# Editing a minibinder against a bacterial Rieske protein

The target is a bacterial Rieske 2Fe-2S domain-containing protein.

Target sequence: MKHGEFIRVCSLDEVPAGEARAFTVEGYDIAIFNTGDELYAIENRCPHMGAELAEGEMIDRTVCCHEHGWVIDLETGEVVDQEESGVATFPVQVKDGEILVQLA

Starting binder sequence: REVRIDIRVEDGEIVVEVDGREVRVREPYRDRRGRTLKFAVIPLDEDGEDRQVVFFRVDGDRIELVKVFNPRRNRWSPREVRVDGNRIRIRLER

In silico complex, binder last:
Amino acid sequence: MKHGEFIRVCSLDEVPAGEARAFTVEGYDIAIFNTGDELYAIENRCPHMGAELAEGEMIDRTVCCHEHGWVIDLETGEVVDQEESGVATFPVQVKDGEILVQLA
Amino acid sequence: REVRIDIRVEDGEIVVEVDGREVRVREPYRDRRGRTLKFAVIPLDEDGEDRQVVFFRVDGDRIELVKVFNPRRNRWSPREVRVDGNRIRIRLER
């Protein structure tokens, strides 16, 4: 299995601590979350009904979807207590003040 | 119309009740190092359309309320929130 290159998404100051933003990068709809301690990138669509996860409620290393209240672990992409549901996650780096993600 | 949520530590166990009925305490991830964030889903109607999610932290017998989240902005509003060291009491009204 081979991972793609890291691709620039935005500047770091576009996603302040405690906030999340959605981006379209090479056809992927990505939500970037800044917990203050770490950056996380996941698919921006809730696995069931497609609600935008960047608009959900972020609590620690989770986001709570505003449609059904599902709680998603930002590190794993898993929906808590629904092991068959989840979203893709993407490795994140910060380089020279820029946020980069590794797609597919 | 009201719903009473009671979150407490009782004999070393975390208990969450909605109008006296226990609900499941859930953890968003299984990291044992300082993982104290927990939540409970509060059902507010029989169809599951109305629900709220209560996030709290537990440290020994201390409990901290983190968030009461209303995902669909249902008409239930928190009218009383009391946090006493080892217990959280919330009263929702419609």

All structures and binding effects here are model predictions, so experiments might tell a different story.

## The binder's strands and a neighbouring loop

Q: The first variant changes the binder's glutamate 27 to valine, proline 28 to tyrosine and leucine 37 to tyrosine. Where does it stand against the starting design?

A: Behind it in predicted binding, so the start remains the working design. In the binder's loop, Glu27 grazes the target's Val80, and Pro28 rests on Thr62 and Val80. Leu37, on strand 3, lies against the target's Ile59 and Asp60. Tyrosines may be too bulky here, but the variant has no reliable pose, and no single edit can be blamed.

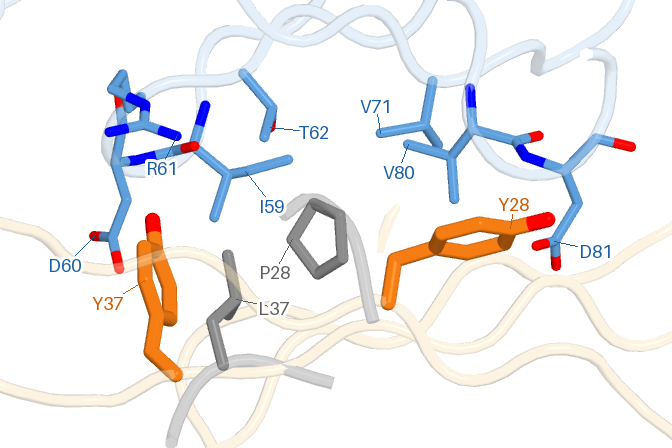
Proline 28 to tyrosine and leucine 37 to tyrosine, overlaid on the earlier pose near the target's Ile59, Asp60, Thr62 and Val80, with old side chains gray, new ones orange and target residues blue. Only one of the repeated predictions is pictured each time, with dashes for its possible hydrogen bonds; the discussion ignores those that don't recur across predictions.

Q: What does phenylalanine 55 to tyrosine do to complex formation?

A: It is predicted to leave it about the same, and the edit is not kept. Phe55, on strand 4, covers a hydrophobic patch formed by the target's Ile59, Cys64 and Val71. Tyrosine retains only Ile59 but hydrogen bonds to Thr62, which may offset the lost packing.

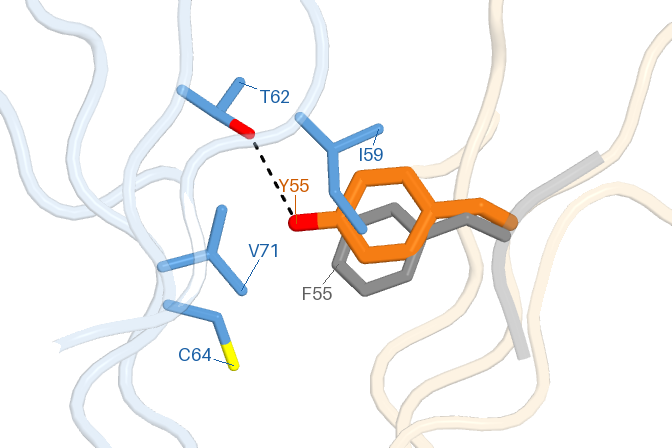
Phenylalanine 55 to tyrosine, beside the target's Ile59, Thr62, Cys64 and Val71.

Q: Taken together, do arginine 51 to asparagine, lysine 67 to tyrosine and phenylalanine 69 to isoleucine enhance affinity, reduce it or neither?

A: They reduce predicted affinity and are dropped. Arg51, on strand 4, only brushes the target's His68. On strand 5, Lys67 forms a salt bridge with the target's Glu57, while Phe69 sits against Glu57, Cys64 and His66. Losing the charge or the ring could matter, though the variant cannot be placed with confidence.

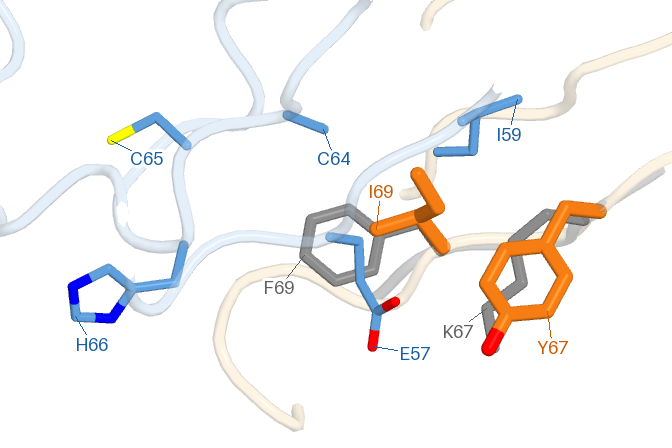
Phenylalanine 69 to isoleucine and lysine 67 to tyrosine, near the target's Glu57, Cys64 and His66.

Q: How does a variant with arginine 26 to methionine, leucine 37 to phenylalanine and lysine 67 to tryptophan compare with the working design?

A: It falls far behind in predicted binding and is set aside. The loop residue Arg26 pairs with the target's Asp81, as Lys67 does with Glu57. Neither replacement can form a salt bridge, and position 37 also gets bulkier. These are plausible causes, but there is no dependable pose to check them against.

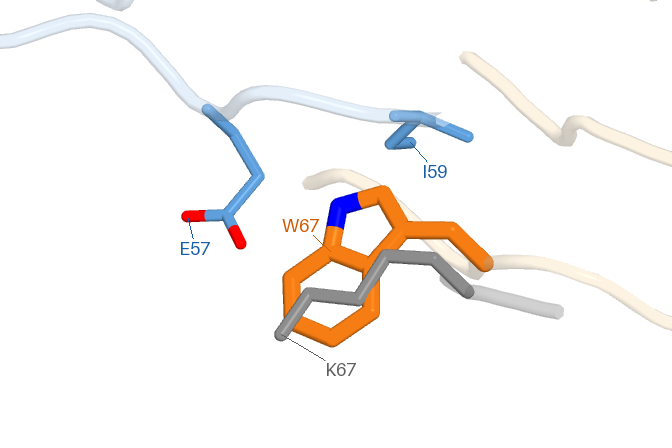
Lysine 67 to tryptophan, beside the target's Glu57 and Ile59.

## Around the target's Ile59 and Val80

Q: How does leucine 37 to isoleucine affect complex formation?

A: Little change is expected, so leucine stays. Isoleucine, which branches closer to the backbone, still touches the target's Asp60 but loses Ile59. The binder's Arg57 also loses its salt bridge to Asp60, while new packing appears at the target's His66, Gly69 and Asp81. The gains and losses may cancel.

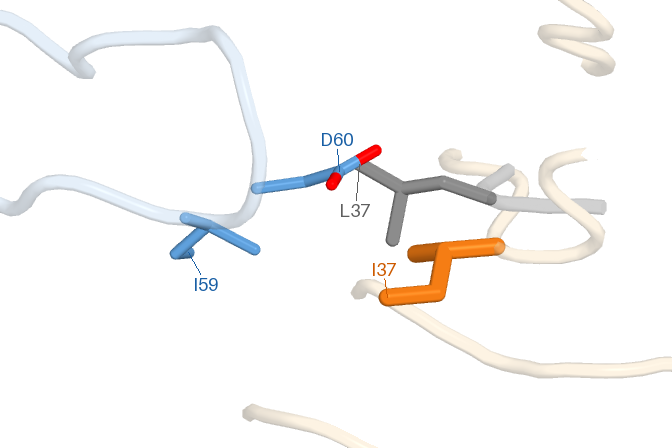
Leucine 37 to isoleucine, beside the target's Ile59 and Asp60.

Q: Is lysine 67 to arginine affinity-enhancing, affinity-reducing or neutral?

A: Neutral in the prediction, and lysine is retained. Arginine preserves the salt bridge to the target's Glu57 and packs against Ile59 instead of Glu57. Either positive side chain seems to serve.

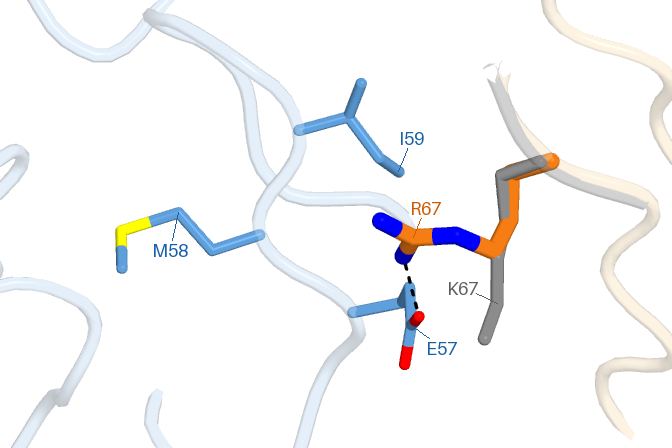
Lysine 67 to arginine, with the target's Glu57, Met58 and Ile59.

Q: Where does phenylalanine 39 to tyrosine stand?

A: Level with the working design in modelled binding, so it is not adopted. On strand 3, either ring lies against the target's Val71 and Val80, and the added hydroxyl finds no target partner. A new hydrogen bond from the binder's Tyr29 to the backbone of the target's Arg61 brings no clear benefit.

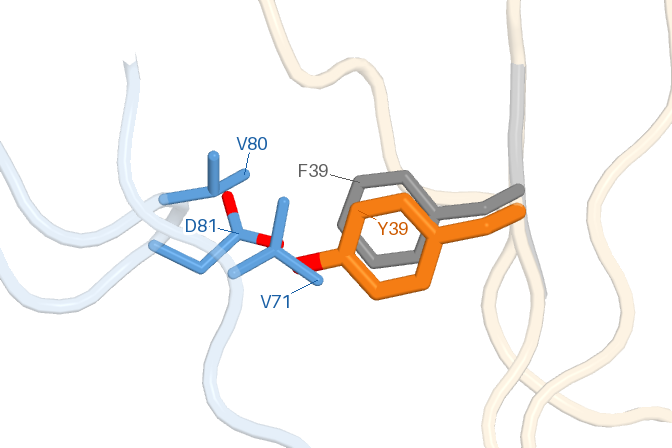
Phenylalanine 39 to tyrosine, near the target's Val71, Val80 and Asp81.

Q: What happens to complex formation with tyrosine 29 to methionine, arginine 51 to lysine and valine 66 to phenylalanine?

A: It is predicted to be strongly disfavoured, and the edits are discarded. The loop residue Tyr29 leans on the target's Arg61 and Thr62, whereas Arg51 and strand 5's Val66 only skim His68 and Ile59, respectively. With no trustworthy pose for the variant, the contacts cannot explain a drop this large.

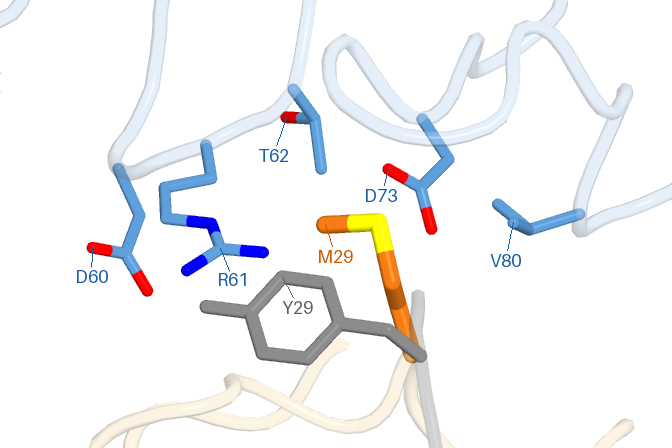
Tyrosine 29 to methionine, near the target's Arg61, Thr62 and Asp73.

## Around the target's His66, Glu67 and His68

Q: How would you classify arginine 51 to glutamate, arginine 57 to glycine and arginine 72 to asparagine, made together?

A: Affinity-reducing, by prediction, so the arginines stay. Strand 4's Arg57 and the loop's Arg72 form salt bridges with the target's Asp60 and Glu67. Glu51 and Gly57 make no lasting target contact, and Asn72 hardly reaches Glu67. Stripping positive charge opposite an acidic surface is a likely cause.

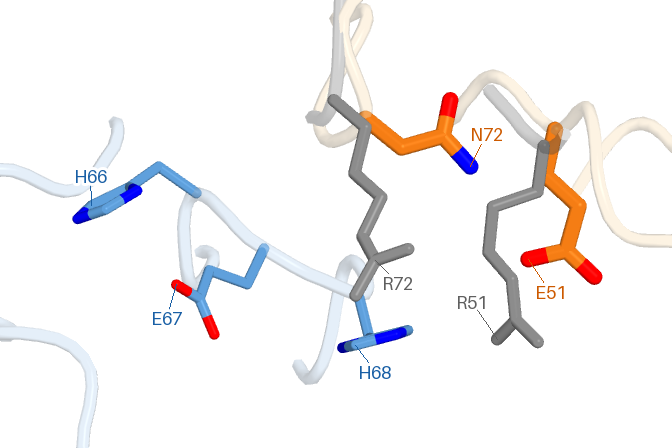
Arginine 72 to asparagine and arginine 51 to glutamate, near the target's His66, Glu67 and His68.

Q: Where do tyrosine 29 to leucine, phenylalanine 39 to valine and phenylalanine 69 to tyrosine leave the binder?

A: About level in predicted binding, and the working design is unchanged. Leu29 keeps the target's Thr62 and trades Arg61 for Asp73. The smaller Val39 holds Val80 but not Val71, and Tyr69 keeps Glu57 and Cys64 but not His66. New contacts may compensate, including a backbone hydrogen bond between the binder's Arg73 and the target's Glu67.

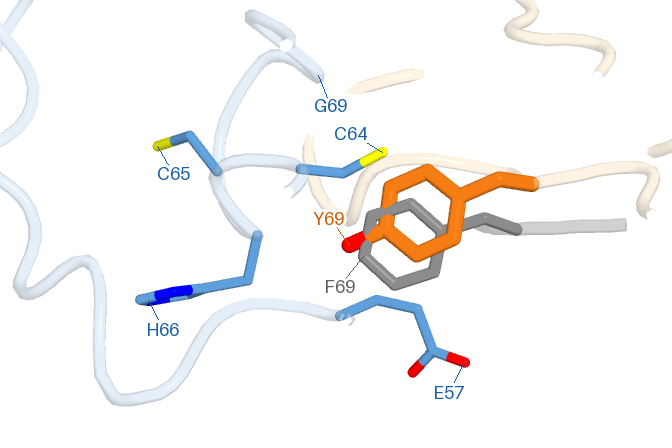
Phenylalanine 69 to tyrosine, beside the target's Glu57, Cys64 and His66.

Q: What is the effect of phenylalanine 69 to methionine on complex formation?

A: It is predicted to be disfavoured, so phenylalanine stays. Methionine touches the same target residues, Glu57, Cys64 and His66, so its partners do not explain the loss. A flexible chain may fit less snugly than a flat ring. The binder's Asp31 also comes close to the target's Asp60, where like charges could repel.

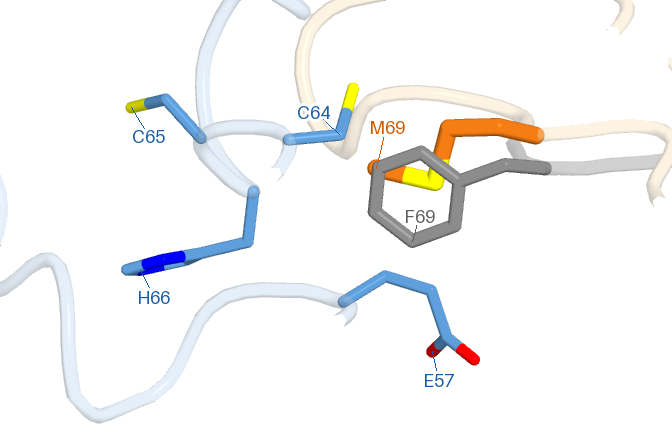
Phenylalanine 69 to methionine, beside the target's Glu57, Cys64 and His66.

Q: Does phenylalanine 69 to histidine raise affinity, lower it or neither?

A: It lowers computed affinity and is not kept. The smaller, more polar ring retains only the target's Cys64, losing Glu57 and His66. New hydrogen bonds from the binder's Arg26 and Tyr29 apparently do not make up for this. Position 69 seems to prefer a six-membered aromatic ring.

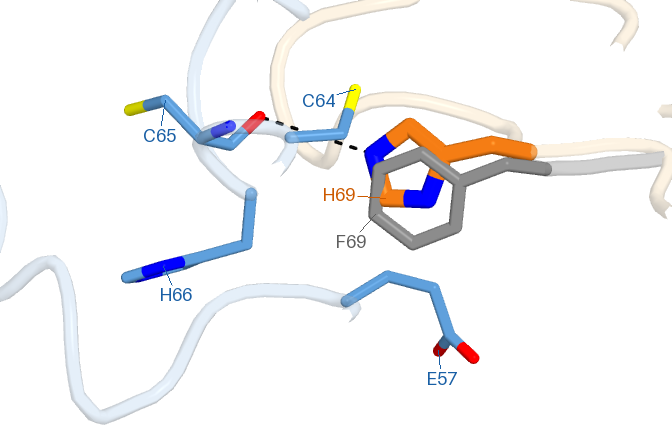
Phenylalanine 69 to histidine, beside the target's Glu57, Cys64 and His66.

Q: How does the variant with arginine 51 to tryptophan, valine 66 to threonine and lysine 67 to histidine compare?

A: It trails in predicted binding and is left behind. Arg51 and Val66 make only glancing contacts, while Lys67 supplies the salt bridge to the target's Glu57. Mostly uncharged histidine is a poor substitute for that, though the uncertain pose and combined edits leave the cause open.

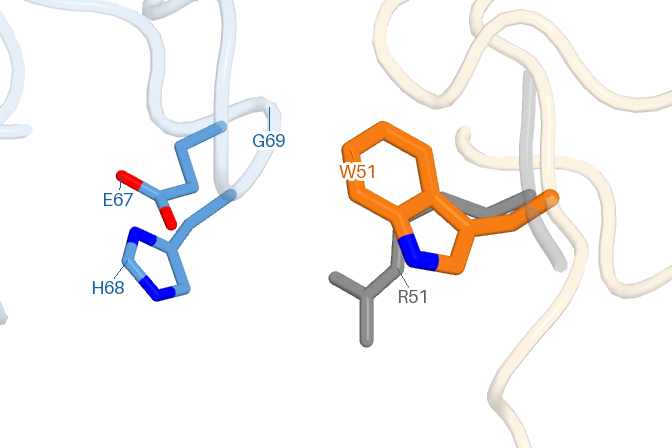
Arginine 51 to tryptophan, near the target's Glu67, His68 and Gly69.

Q: What does valine 41 to asparagine mean for complex formation?

A: It is predicted to be favoured, and this variant becomes the working design. Val41, on strand 3, has no consistent target contact. Asparagine hydrogen bonds to the backbone of the target's His68 and Gly69. Its amide probably helps by satisfying polar backbone groups, which valine's side chain cannot do.

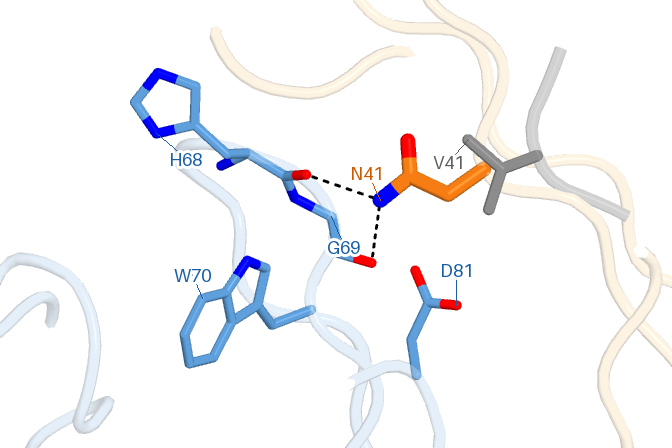
Valine 41 to asparagine, beside the target's His68, Gly69 and Trp70.

Q: With Asn41 in place, how do tyrosine 29 to tryptophan, glutamate 49 to leucine and proline 71 to tyrosine affect affinity?

A: Predicted affinity drops sharply, and none is carried forward. All sit in binder loops. In the working design, Tyr29 lightly touches the target's Arg61 and Asp73, Glu49 hydrogen bonds to His68, and Pro71 nestles against His66 and His68. Leucine cannot make that bond and the larger rings may crowd the interface, but no convincing pose emerges to confirm either idea.

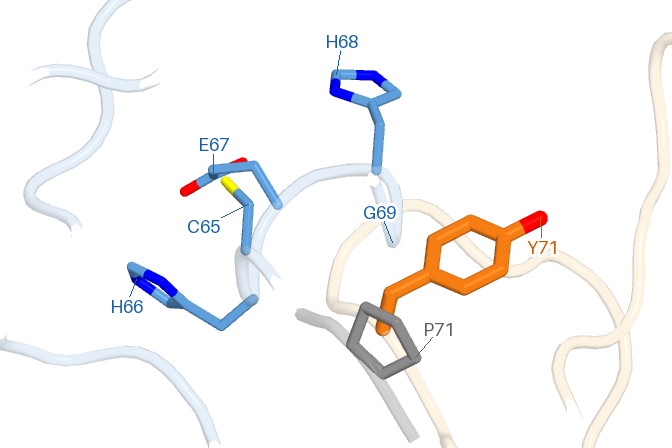
Proline 71 to tyrosine, near the target's His66, Glu67 and His68.

## The binder's strands 4 and 5

Q: Where does a variant with glutamine 52 to valine, arginine 57 to histidine and isoleucine 63 to leucine stand?

A: Ahead in predicted binding, so it becomes the working design, with Asn41 retained. His57 hydrogen bonds to the target's Asp60, replacing arginine's salt bridge. Positions 52 and 63, on strands 4 and 5, have no persistent target contact before or after. Valine suits beta strands and might steady the binder, but the contacts do not reveal which edit helps.

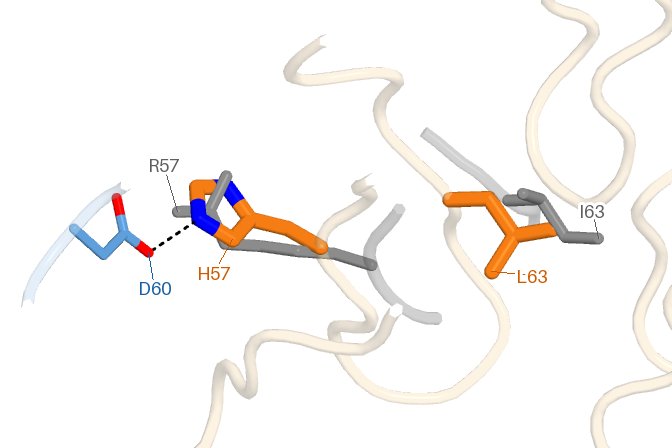
Arginine 57 to histidine and isoleucine 63 to leucine, with the target's Asp60.

Q: How does phenylalanine 55 to tryptophan affect complex formation?

A: It is predicted to be heavily disfavoured, so Phe55 stays. Tryptophan keeps the target's Ile59 and Val71 but loses Cys64. Tyrosine lost Cys64 too without a clear penalty, so bulk is the likelier problem. The larger ring may shift the binder, whose Arg26, Pro28 and Tyr29 lose their holds on the target's Asp81, Thr62 and Arg61.

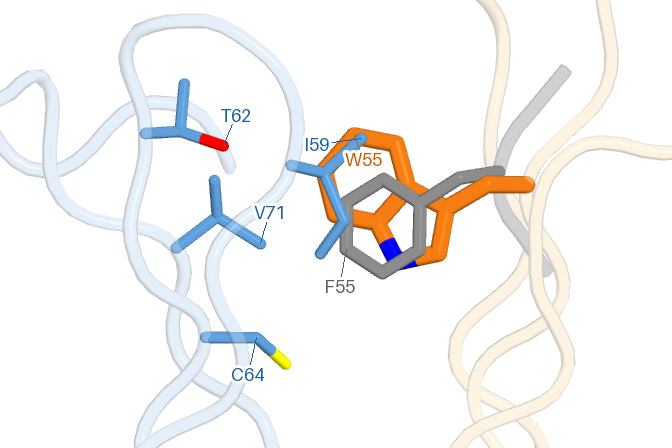
Phenylalanine 55 to tryptophan, beside the target's Ile59, Thr62, Cys64 and Val71.

## The whole interface

The best design carries valine 41 to asparagine, glutamine 52 to valine, arginine 57 to histidine and isoleucine 63 to leucine. It is predicted to bind far better than the start, with a confidently modelled interface.

Final binder sequence: REVRIDIRVEDGEIVVEVDGREVRVREPYRDRRGRTLKFANIPLDEDGEDRVVVFFHVDGDRLELVKVFNPRRNRWSPREVRVDGNRIRIRLER

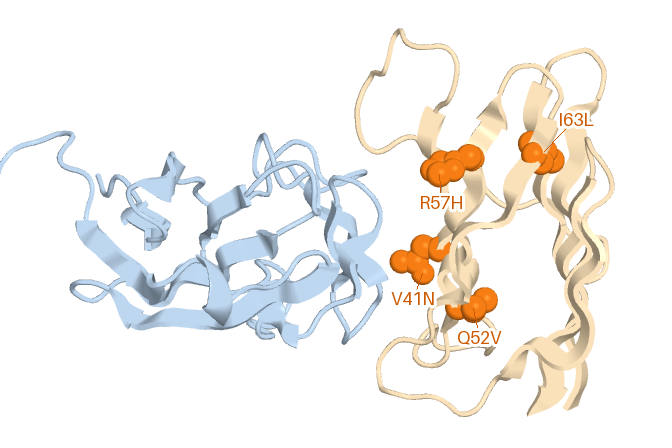
The final complex, with the target pale blue, the binder pale orange and side chains that differ from the start as orange spheres.

The predictions favour a hydrophobic centre, with the binder's Leu37, Phe39, Val53 and Phe55 covering the target's Ile59, Cys64, Val71 and Val80. Phe69 adds a ring against the target's Glu57, Cys64 and His66. Isoleucine at 37 and tyrosine at 39 or 55 are tolerated, without a clear gain.

Around that centre, they favour polar partners: positive side chains at binder positions 26, 67 and 72 for the target's Asp81, Glu57 and Glu67, and a hydrogen bond donor at 57 for Asp60. The clearest single gain is asparagine at 41, which reaches the backbone of the target's His68 and Gly69.

They disfavour tryptophan at binder position 55 and methionine or histidine at 69. Removing the charge at 67, stripping several arginines or replacing the loop prolines with tyrosine also looks risky, although those edits appear only in combinations.